# Fitting a nanobody to a UPF0033 domain-containing protein

How can one binder complement a surface that mixes oily side chains, charges of both signs and exposed backbone? This site on a UPF0033 domain-containing protein from Cyanobacteriota poses that problem, since burying a polar group carries a cost unless it finds a new partner.

The target sequence is: MSDSPLSEHNYNNNQPFIADAHLDLRGTPCPINFVRTKLKLEQMPPNSLLEVWLDPGEPVEQVPDSLVMEGYQLESIEERQEFFSLLIRRPTSLSIMER

The starting nanobody (VHH) is: EVQLVESGGGVVQPGRSLRLSCAASGFTVSYYTMHWVRQAPGKGLEWIGNINSGGIANYNPSLKSLVTISRDDSTNTLYLQMNSLRAEDTAIYYCARQDLKPVEENFYESTGVHWGKGTLVTVSS

Folding the sequences together gives this model.
């Protein structure tokens, strides 16, 4: 019971906007910030949620759009005083249909 | 022992405001990312928002204009302010502490979530 399927039951399916990981990309220029975000999302299970912090300007203008164009789900972008907080989800899909 | 106890729920008329409290013990609230989540009858969990250790709040975009998350470090308490309540806001409201583990520079993974007991809010005329 301590490491049973019930323990796994409390993850992504029951916590839709509690990010499964956090990636701080302030100070990281394009396109490296996009590449790092995509790499992390692809290493996470389907339906995983990643919180990313991005600088204003080119990072927040390009990274979310590029991720959406590649099929990731943008859940939110929130402006903070000196950066943006991005919530981005790896979509739930059947792995056999990844083309 | 980590404990989270929500309070402030009850029956409230539509259009009113309500502030929920989450009293934390066994840890310091300001060291963690804290979440508010709700579950309406017969529905799945819906994330309301969070506040991180730096005091930065993120919100569910569909609820952003209706809610505010704050904390009082002197009382170790997390708050959820809800305005313009509607019947669809009827739910059990939970606070939660997220445990994060550094994996590499600038990258943290969630290792678990500690849930409170929940407080029921019923919006009814």
């Amino acid at each position: 019971m301590s490491d049973s399927p019930l323990s796994e039951h409390n993850y992504n399916n029951n916590q839709p906007f509690i990010a499964d990981a956090h990636l701080d990309l302030r100070g990281t220029p394009c396109p490296i910030n996009f590449v790092r975000t995509k790499l992390k999302l692809e290493q996470m299970p389907p339906n995983s949620l990643l919180e990313v912090w991005l600088d204003p300007g080119e990072p927040v203008e390009q990274v979310p759009d590029s991720l959406v164009m590649e099929g990731y789900q943008l859940e939110s972008i929130e402006e903070r005083q000196e950066f943006f907080s991005l919530l981005i989800r790896r979509p739930t899909s059947l792995s056999i249909m990844e083309r | 022992e980590v404990q989270l106890v929500e309070s402030g729920g009850g029956v409230v008329q539509p259009g009113r405001s309500l502030r929920l409290s989450c009293a934390a013990s066994g840890f310091t609230v300001s060291y963690y990312t804290m979440h508010w989540v709700r579950q309406a009858p017969g529905k799945g969990l819906e994330w309301i928002g969070n506040i991180n250790s730096g005091g930065i709040a993120n919100y569910n975009p569909s609820l952003k204009s209706l809610v505010t998350i704050s904390r009082d470090d002197s009382t170790n308490t997390l708050y959820l302010q809800m305005n313009s309540l509607r019947a669809e806001d009827t739910a059990i409201y939970y606070c939660a502490r997220q445990d994060l583990k550094p994996v590499e520079e600038n990258f943290y993974e969630s290792t678990g979530v500690h849930w409170g007991k929940g407080t029921l809010v019923t919006v009814s005329s």

All structures here are computed, and every effect on binding is predicted from them rather than measured. Each trial is compared with the parent sequence, the best design up to that point. Numbering is sequential along each chain, not an antibody scheme, and residues are the binder's unless marked as the target's.

## I56T

What happens when Ile56 in CDR2 becomes a smaller, more polar threonine?

The calculation is indifferent, and the parent sequence stays. Ile56 rests against target Arg80, whereas threonine finds no lasting partner, which suggests that this contact contributes little.

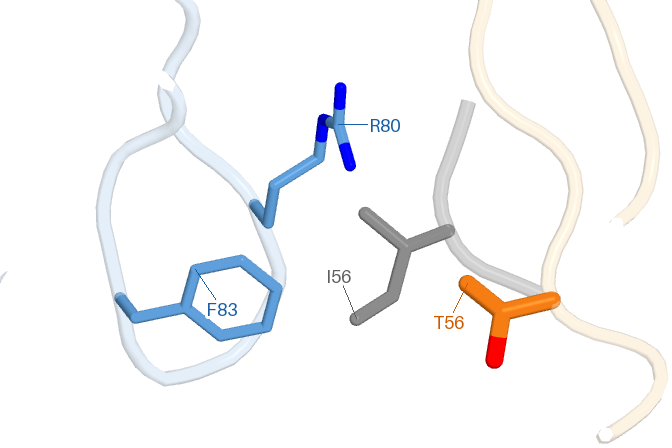
I56T is shown with the old side chain in gray, the new one in orange, and target Arg80 and Phe83 in blue. Each close-up shows one of several predicted models, with close polar atoms joined by dashes; some don't hold up in repeat predictions, and the text doesn't count them.

## A57T

How does threonine fare next door, in place of Ala57?

A57T is favored by the calculation and joins the parent sequence. Both residues hydrogen-bond to target Arg80 through their backbone. Elsewhere, Asn52 meets target Trp53 and Trp115 leaves target Gln15. The branched threonine may help by steadying an extended backbone.

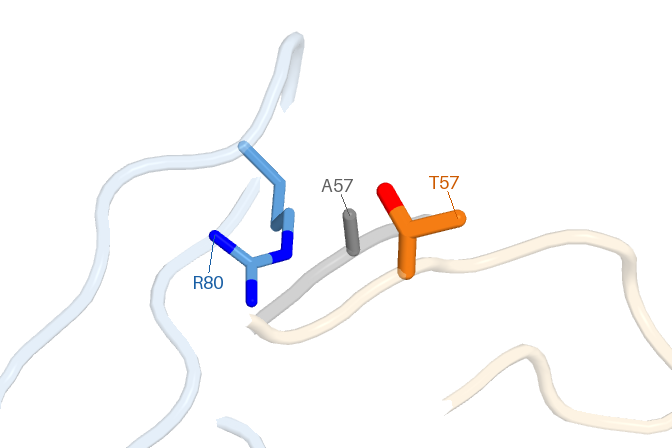
A57T is shown beside target Arg80.

## N106K/F107Q

What if CDR3 takes lysine at 106 and glutamine at 107?

The pair is strongly disfavored and is dropped. In the parent sequence, Asn106 pairs backbones with target Asp24, and Phe107 lies against target Ala21, Leu23 and Lys40. The variant cannot be placed reliably. Either losing the ring or adding a charge could be responsible.

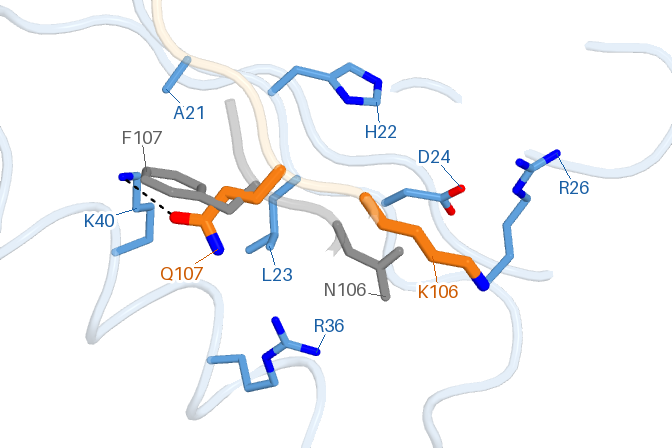
N106K/F107Q is shown with target Ala21, Leu23, Asp24 and Lys40.

## N58S/Y108M

How do serine at 58 in CDR2 and methionine at 108 in CDR3 fare together?

The calculation favors them, and both are carried forward. Asn58 hydrogen-bonds to target Glu51, Arg80 and Ser85. Serine keeps only the arginine bond, but the Tyr59 backbone gains one to target Glu78. Position 108 still pairs backbones with target His22, while Asn52 and Ile56 lose contact with target Trp53 and Arg80, respectively. Neither change can be credited alone.

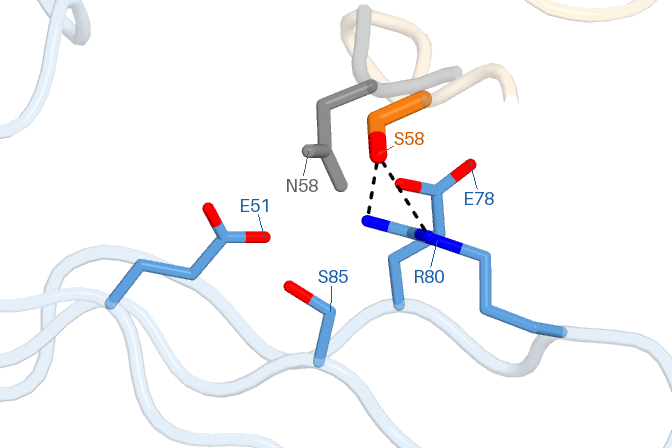
N58S is shown among target Glu51, Glu78, Arg80 and Ser85.

## Q98V

What does valine do in place of Gln98 in CDR3?

It is heavily disfavored, so glutamine stays. Gln98 both touches target Ile18 and hydrogen-bonds to the backbone of target Ala19. Valine's side chain cannot form that bond, which may be why no dependable model of the complex emerges.

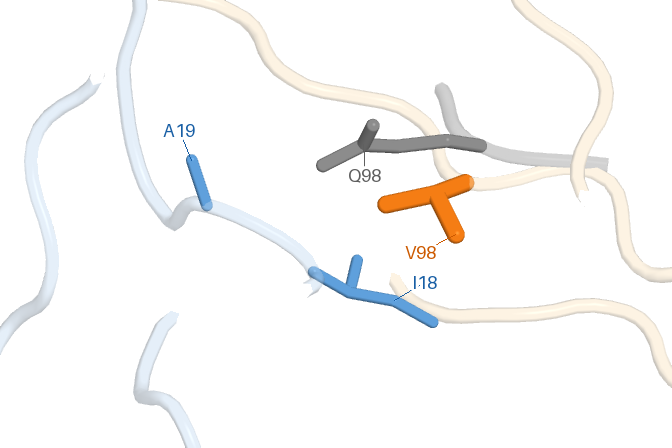
Q98V is laid onto the parent's pose beside target Ile18 and Ala19.

## N106G/M108Y/V113I

What comes of glycine at 106, tyrosine again at 108 and isoleucine at 113?

This CDR3 combination is favored by the calculation and becomes the parent sequence. Backbone bonds to target Asp24 and His22 persist, although glycine gives up packing against the aspartate, and position 113 still touches target Ile18. Framework residues Val37, Leu45 and Lys64 gain packing against target Phe17, Asn10 and Glu78, respectively. The framework may sit more snugly, but the trial does not isolate a cause.

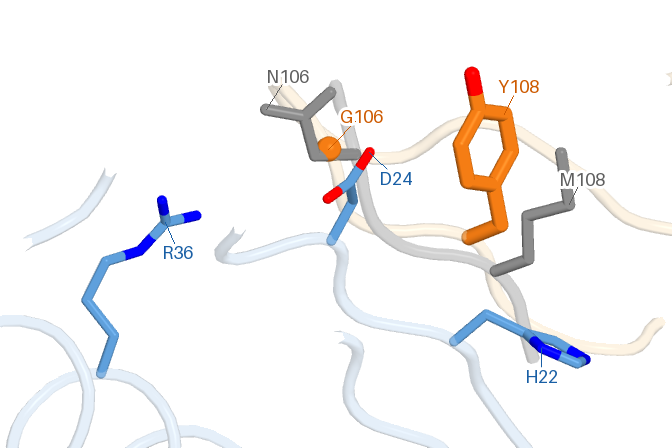
N106G/M108Y is shown with target His22, Asp24 and Arg36.

## H35L

How does leucine compare with His35 in CDR1?

The calculation disfavors it, and histidine remains. Both touch target Ile18, but with leucine, Val37 and Leu45 lose target Phe17, and Leu45 also loses target Asn10. Added packing between Glu104 and target Lys40 apparently does not compensate.

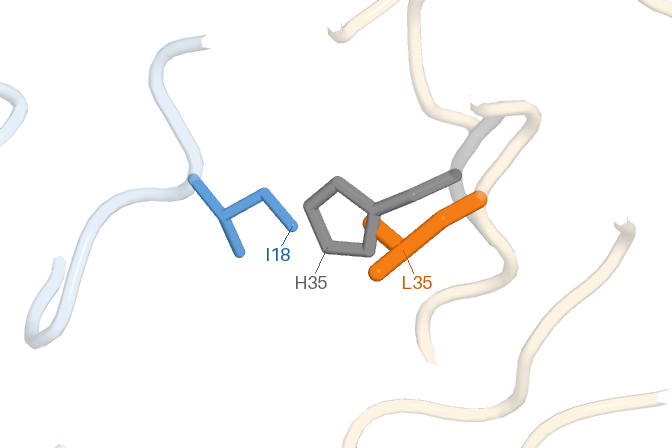
H35L is shown against target Ile18.

## S58K/Y59K

What if two lysines replace Ser58 and Tyr59 in CDR2?

They are strongly disfavored and are not kept. In the parent sequence, Ser58 grazes target Glu51, Glu78, Arg80 and Ser85, and the Tyr59 backbone bonds to target Glu78. The variant's placement is uncertain. Despite the nearby acids, lysines may crowd this patch or be repelled by the arginine.

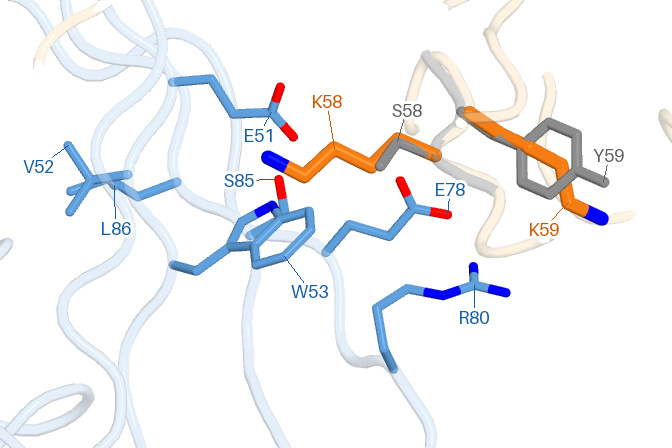
S58K/Y59K is overlaid on the parent's pose near target Glu51, Glu78, Arg80 and Ser85.

## G106Y

What is the effect of tyrosine at Gly106 in CDR3?

The change is disfavored, so glycine stays. Tyrosine keeps the backbone bond to target Asp24 and adds packing there, but Glu104 and Glu105 lose their links to target Arg36, and Leu45 leaves target Asn10. The local gain seems to cost more elsewhere.

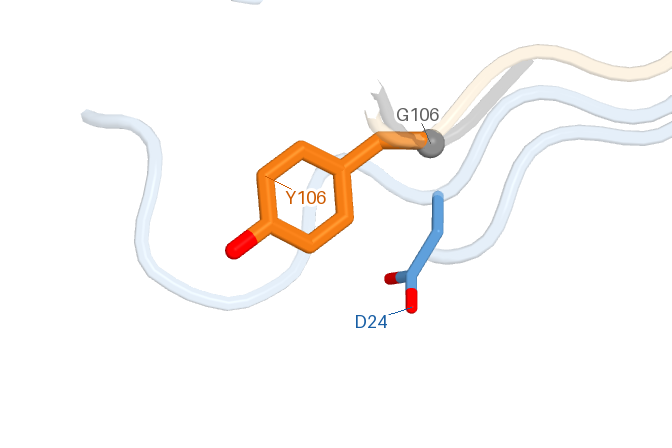
G106Y is shown beside target Asp24.

## I113L

Does it matter if Ile113 in CDR3 becomes its isomer, leucine?

Leucine is disfavored by the calculation and set aside. It touches target Tyr11 as well as Ile18, yet Val37, Tyr59 and Pro61 lose target Phe17, Glu78 and Ser76, respectively. Where the side chain branches may influence how the whole binder sits.

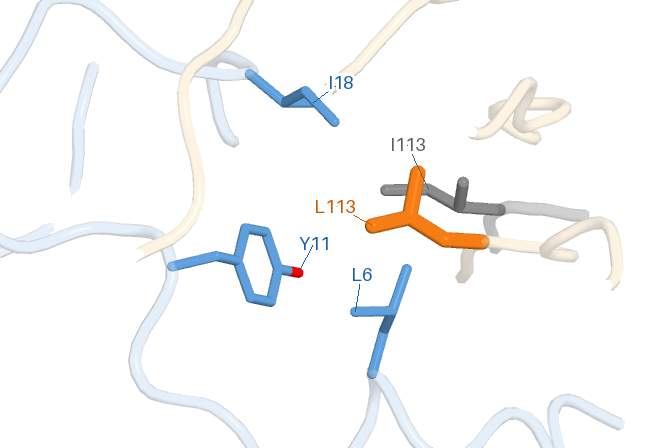
I113L is shown with target Leu6, Tyr11 and Ile18.

## E104D

What happens when Glu104 in CDR3 is shortened to aspartate?

The calculation has no clear preference, and the parent sequence stands. Either acid forms salt bridges with target Arg36 and Lys40, so charge appears to matter more than length.

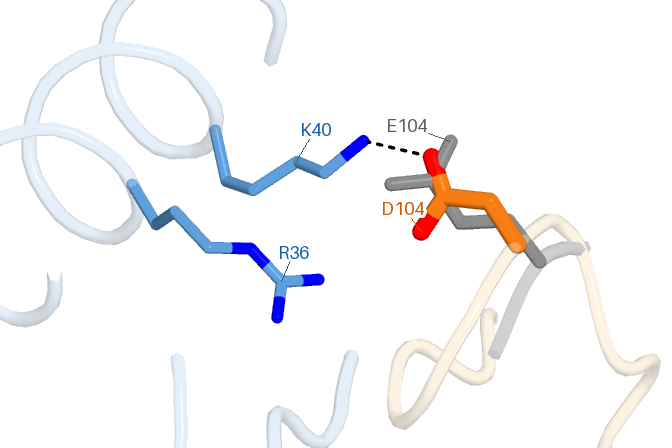
E104D is shown with target Arg36 and Lys40.

## Y108K

How does lysine fare in place of Tyr108 in CDR3?

It is strongly disfavored, and tyrosine is retained. Tyr108 pairs backbones with target His22, as methionine does, but the lysine variant yields no trustworthy complex. A backbone bond alone does not explain this, and the charge may be unwelcome.

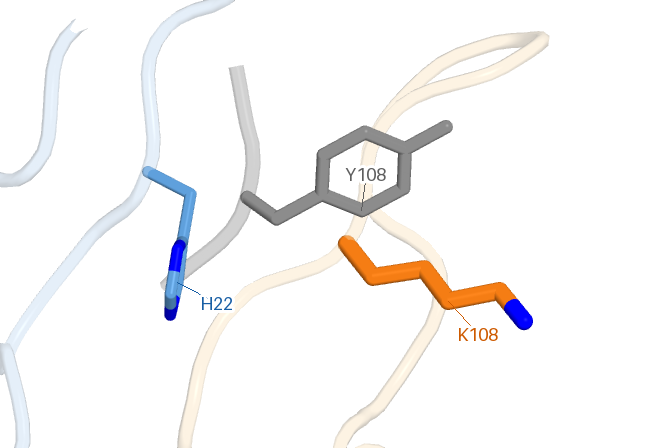
Y108K is laid onto the parent's pose beside target His22.

## N52F/E105W/F107Q

What follows from phenylalanine at 52 in CDR2, with tryptophan at 105 and glutamine at 107 in CDR3?

The calculation disfavors the set by a wide margin, and it is dropped. Asn52 only brushes target Trp53, whereas Phe52 packs against target His22, Glu51 and Trp53. However, position 105 loses its backbone bond to target Arg36, and position 107 loses target Ala21 while gaining a hydrogen bond to target Lys40. The salt bridge from Lys64 to target Glu78 also goes. No single change can be blamed.

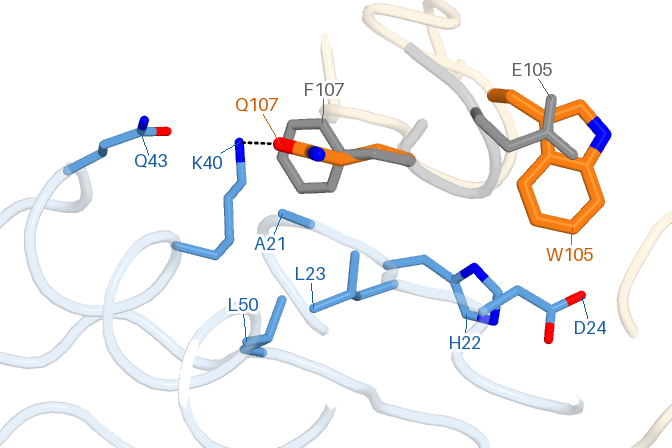
E105W/F107Q is shown with target residues including Ala21, Leu23 and Lys40.

## T57Y

How does tyrosine compare with Thr57 in CDR2?

It is disfavored, leaving threonine in place. The backbone bond to target Arg80 gives way to a glancing contact, and the binder shifts, losing contacts with target Asn10, Phe17 and Glu78. Since alanine and threonine both keep the bond, the ring is probably too bulky.

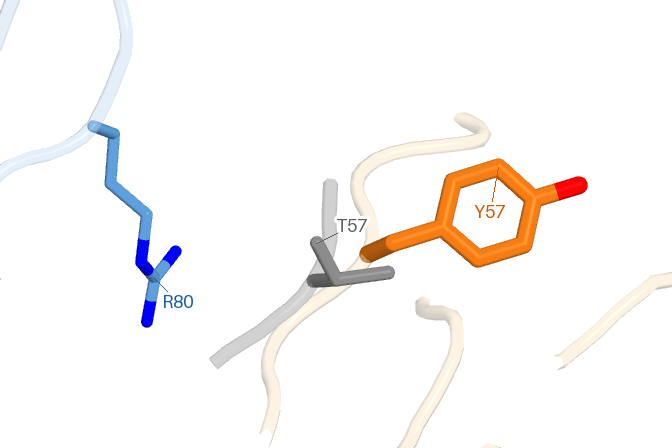
T57Y is shown beside target Arg80.

## N52I/Y59R/L100Q

What if CDR2 takes isoleucine at 52 and arginine at 59, and CDR3 takes glutamine at 100?

The trio is heavily disfavored and is not adopted. Ile52 sits more fully against target Trp53 than asparagine does, but position 59 loses its backbone bond to target Glu78, and Gln100 only skims target His22, where leucine packs. These losses, with fewer framework contacts to target Pro16 and Phe17, plausibly outweigh the gains.

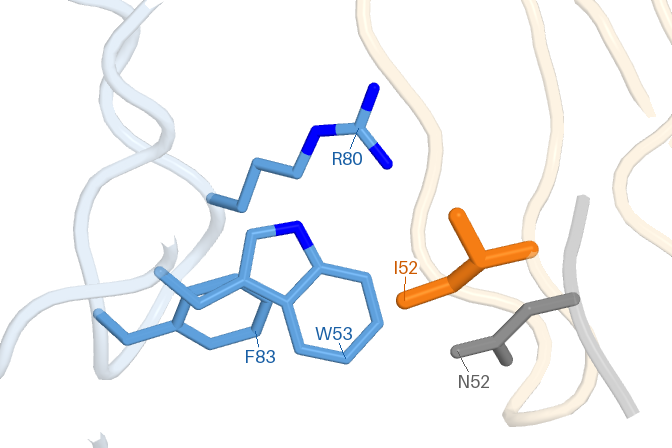
N52I is shown with target Trp53, Arg80 and Phe83.

## Y59P

What does proline do at Tyr59 in CDR2?

The calculation strongly disfavors it, so tyrosine stays. Tyr59 bonds to target Glu78 through its backbone. Proline lacks an amide hydrogen and constrains the chain, which may explain why the variant has no well-defined position on the target.

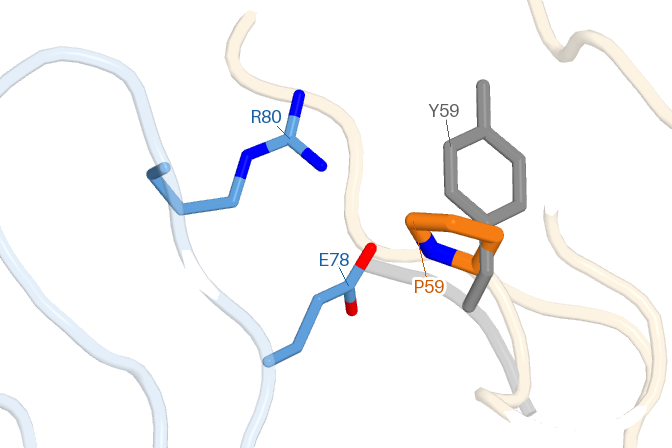
Y59P is overlaid on the parent's pose near target Glu78 and Arg80.

## S110V

How does valine fare in place of Ser110 in CDR3?

It is disfavored by a large margin, and serine remains. Both residues touch target Asp20 and pair with its backbone, so local contacts do not explain the result. Farther away, Val37 and Leu45 lose target Phe17, hinting at a disturbed fit.

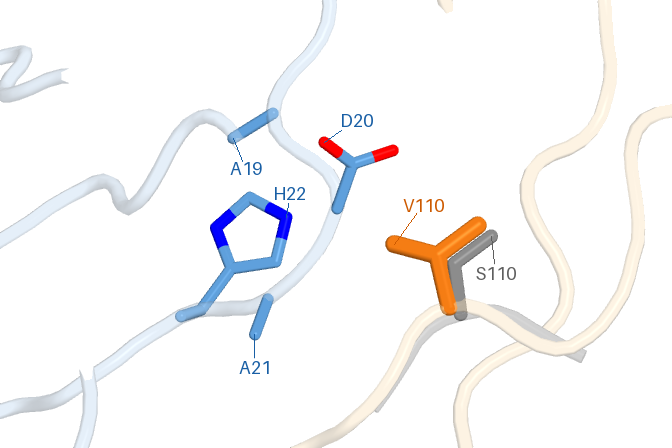
S110V is shown along target Ala19, Asp20, Ala21 and His22.

## S58A/I113V

What comes of alanine at 58 in CDR2 with valine at 113 in CDR3?

The pair is strongly disfavored by the calculation and is discarded. Alanine loses serine's faint contacts with target Glu51 and Ser85, while valine keeps target Ile18 and adds target Gln15. Leu45 and Trp47 lose target Asn10 and Pro16, respectively. These modest differences do not clearly account for so large an effect.

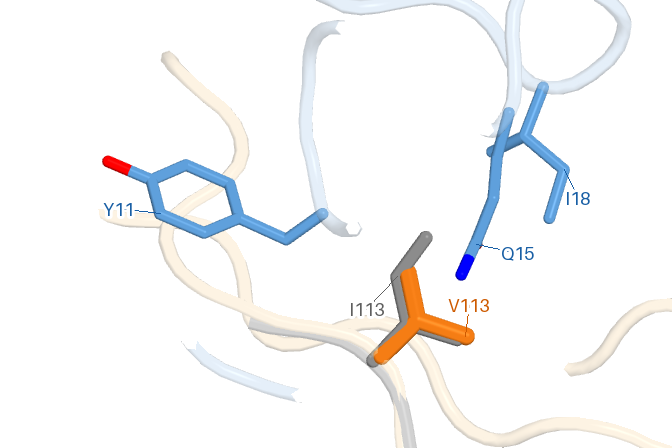
I113V is shown near target Tyr11, Gln15 and Ile18, with the old binder laid onto the new pose.

## Y59H

What does histidine do at Tyr59 in CDR2?

It is neither favored nor disfavored, and the parent sequence is unchanged. The backbone bond to target Glu78 survives, suggesting that tyrosine's particular ring is not essential.

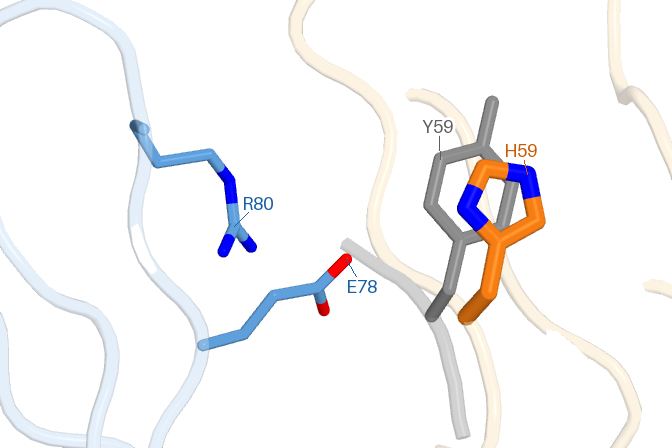
Y59H is shown with target Glu78 and Arg80.

## A57T/N58S/N106G/V113I

Which design ranks highest overall?

The one with these four changes, which is strongly favored over the start and has a confidently predicted interface.

Its sequence is: EVQLVESGGGVVQPGRSLRLSCAASGFTVSYYTMHWVRQAPGKGLEWIGNINSGGITSYNPSLKSLVTISRDDSTNTLYLQMNSLRAEDTAIYYCARQDLKPVEEGFYESTGIHWGKGTLVTVSS

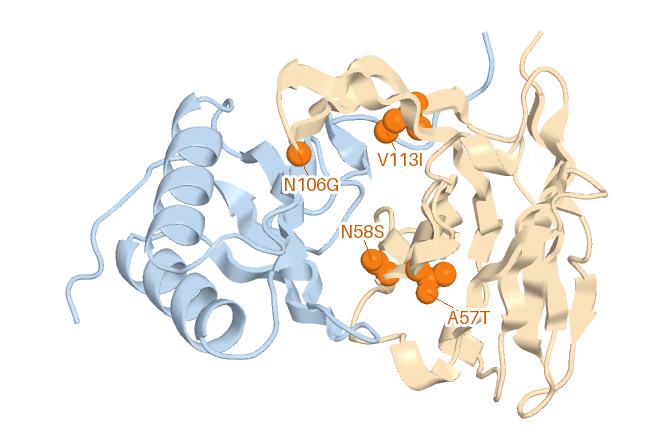
The whole final complex shows the target in pale blue and the binder in pale orange, with side chains that differ from the start as orange spheres.

What does this target want from a binder?

The predictions favor a CDR3 whose backbone at 106, 108 and 110 pairs with target Asp24, His22 and Asp20. Side chains still matter there: glycine is preferred to tyrosine at 106, tyrosine to lysine at 108, and serine to valine at 110. Around this stretch, the favored designs keep Gln98 for its hydrogen bond, Leu100 and Phe107 for nonpolar packing, and an acid at 104, where either length serves against target Arg36 and Lys40.

The target's Phe17 and Ile18 are covered by His35, Val37, Leu45, Trp47, Ile113 and Trp115, with leucine disfavored at both 35 and 113. In CDR2, the predictions favor threonine at 57, serine at 58 and tyrosine or histidine at 59, which preserve backbone bonds to target Arg80 and Glu78. They argue against a bulky ring at 57, paired lysines at 58 and 59, proline at 59, and extra local packing that comes at the expense of contacts elsewhere.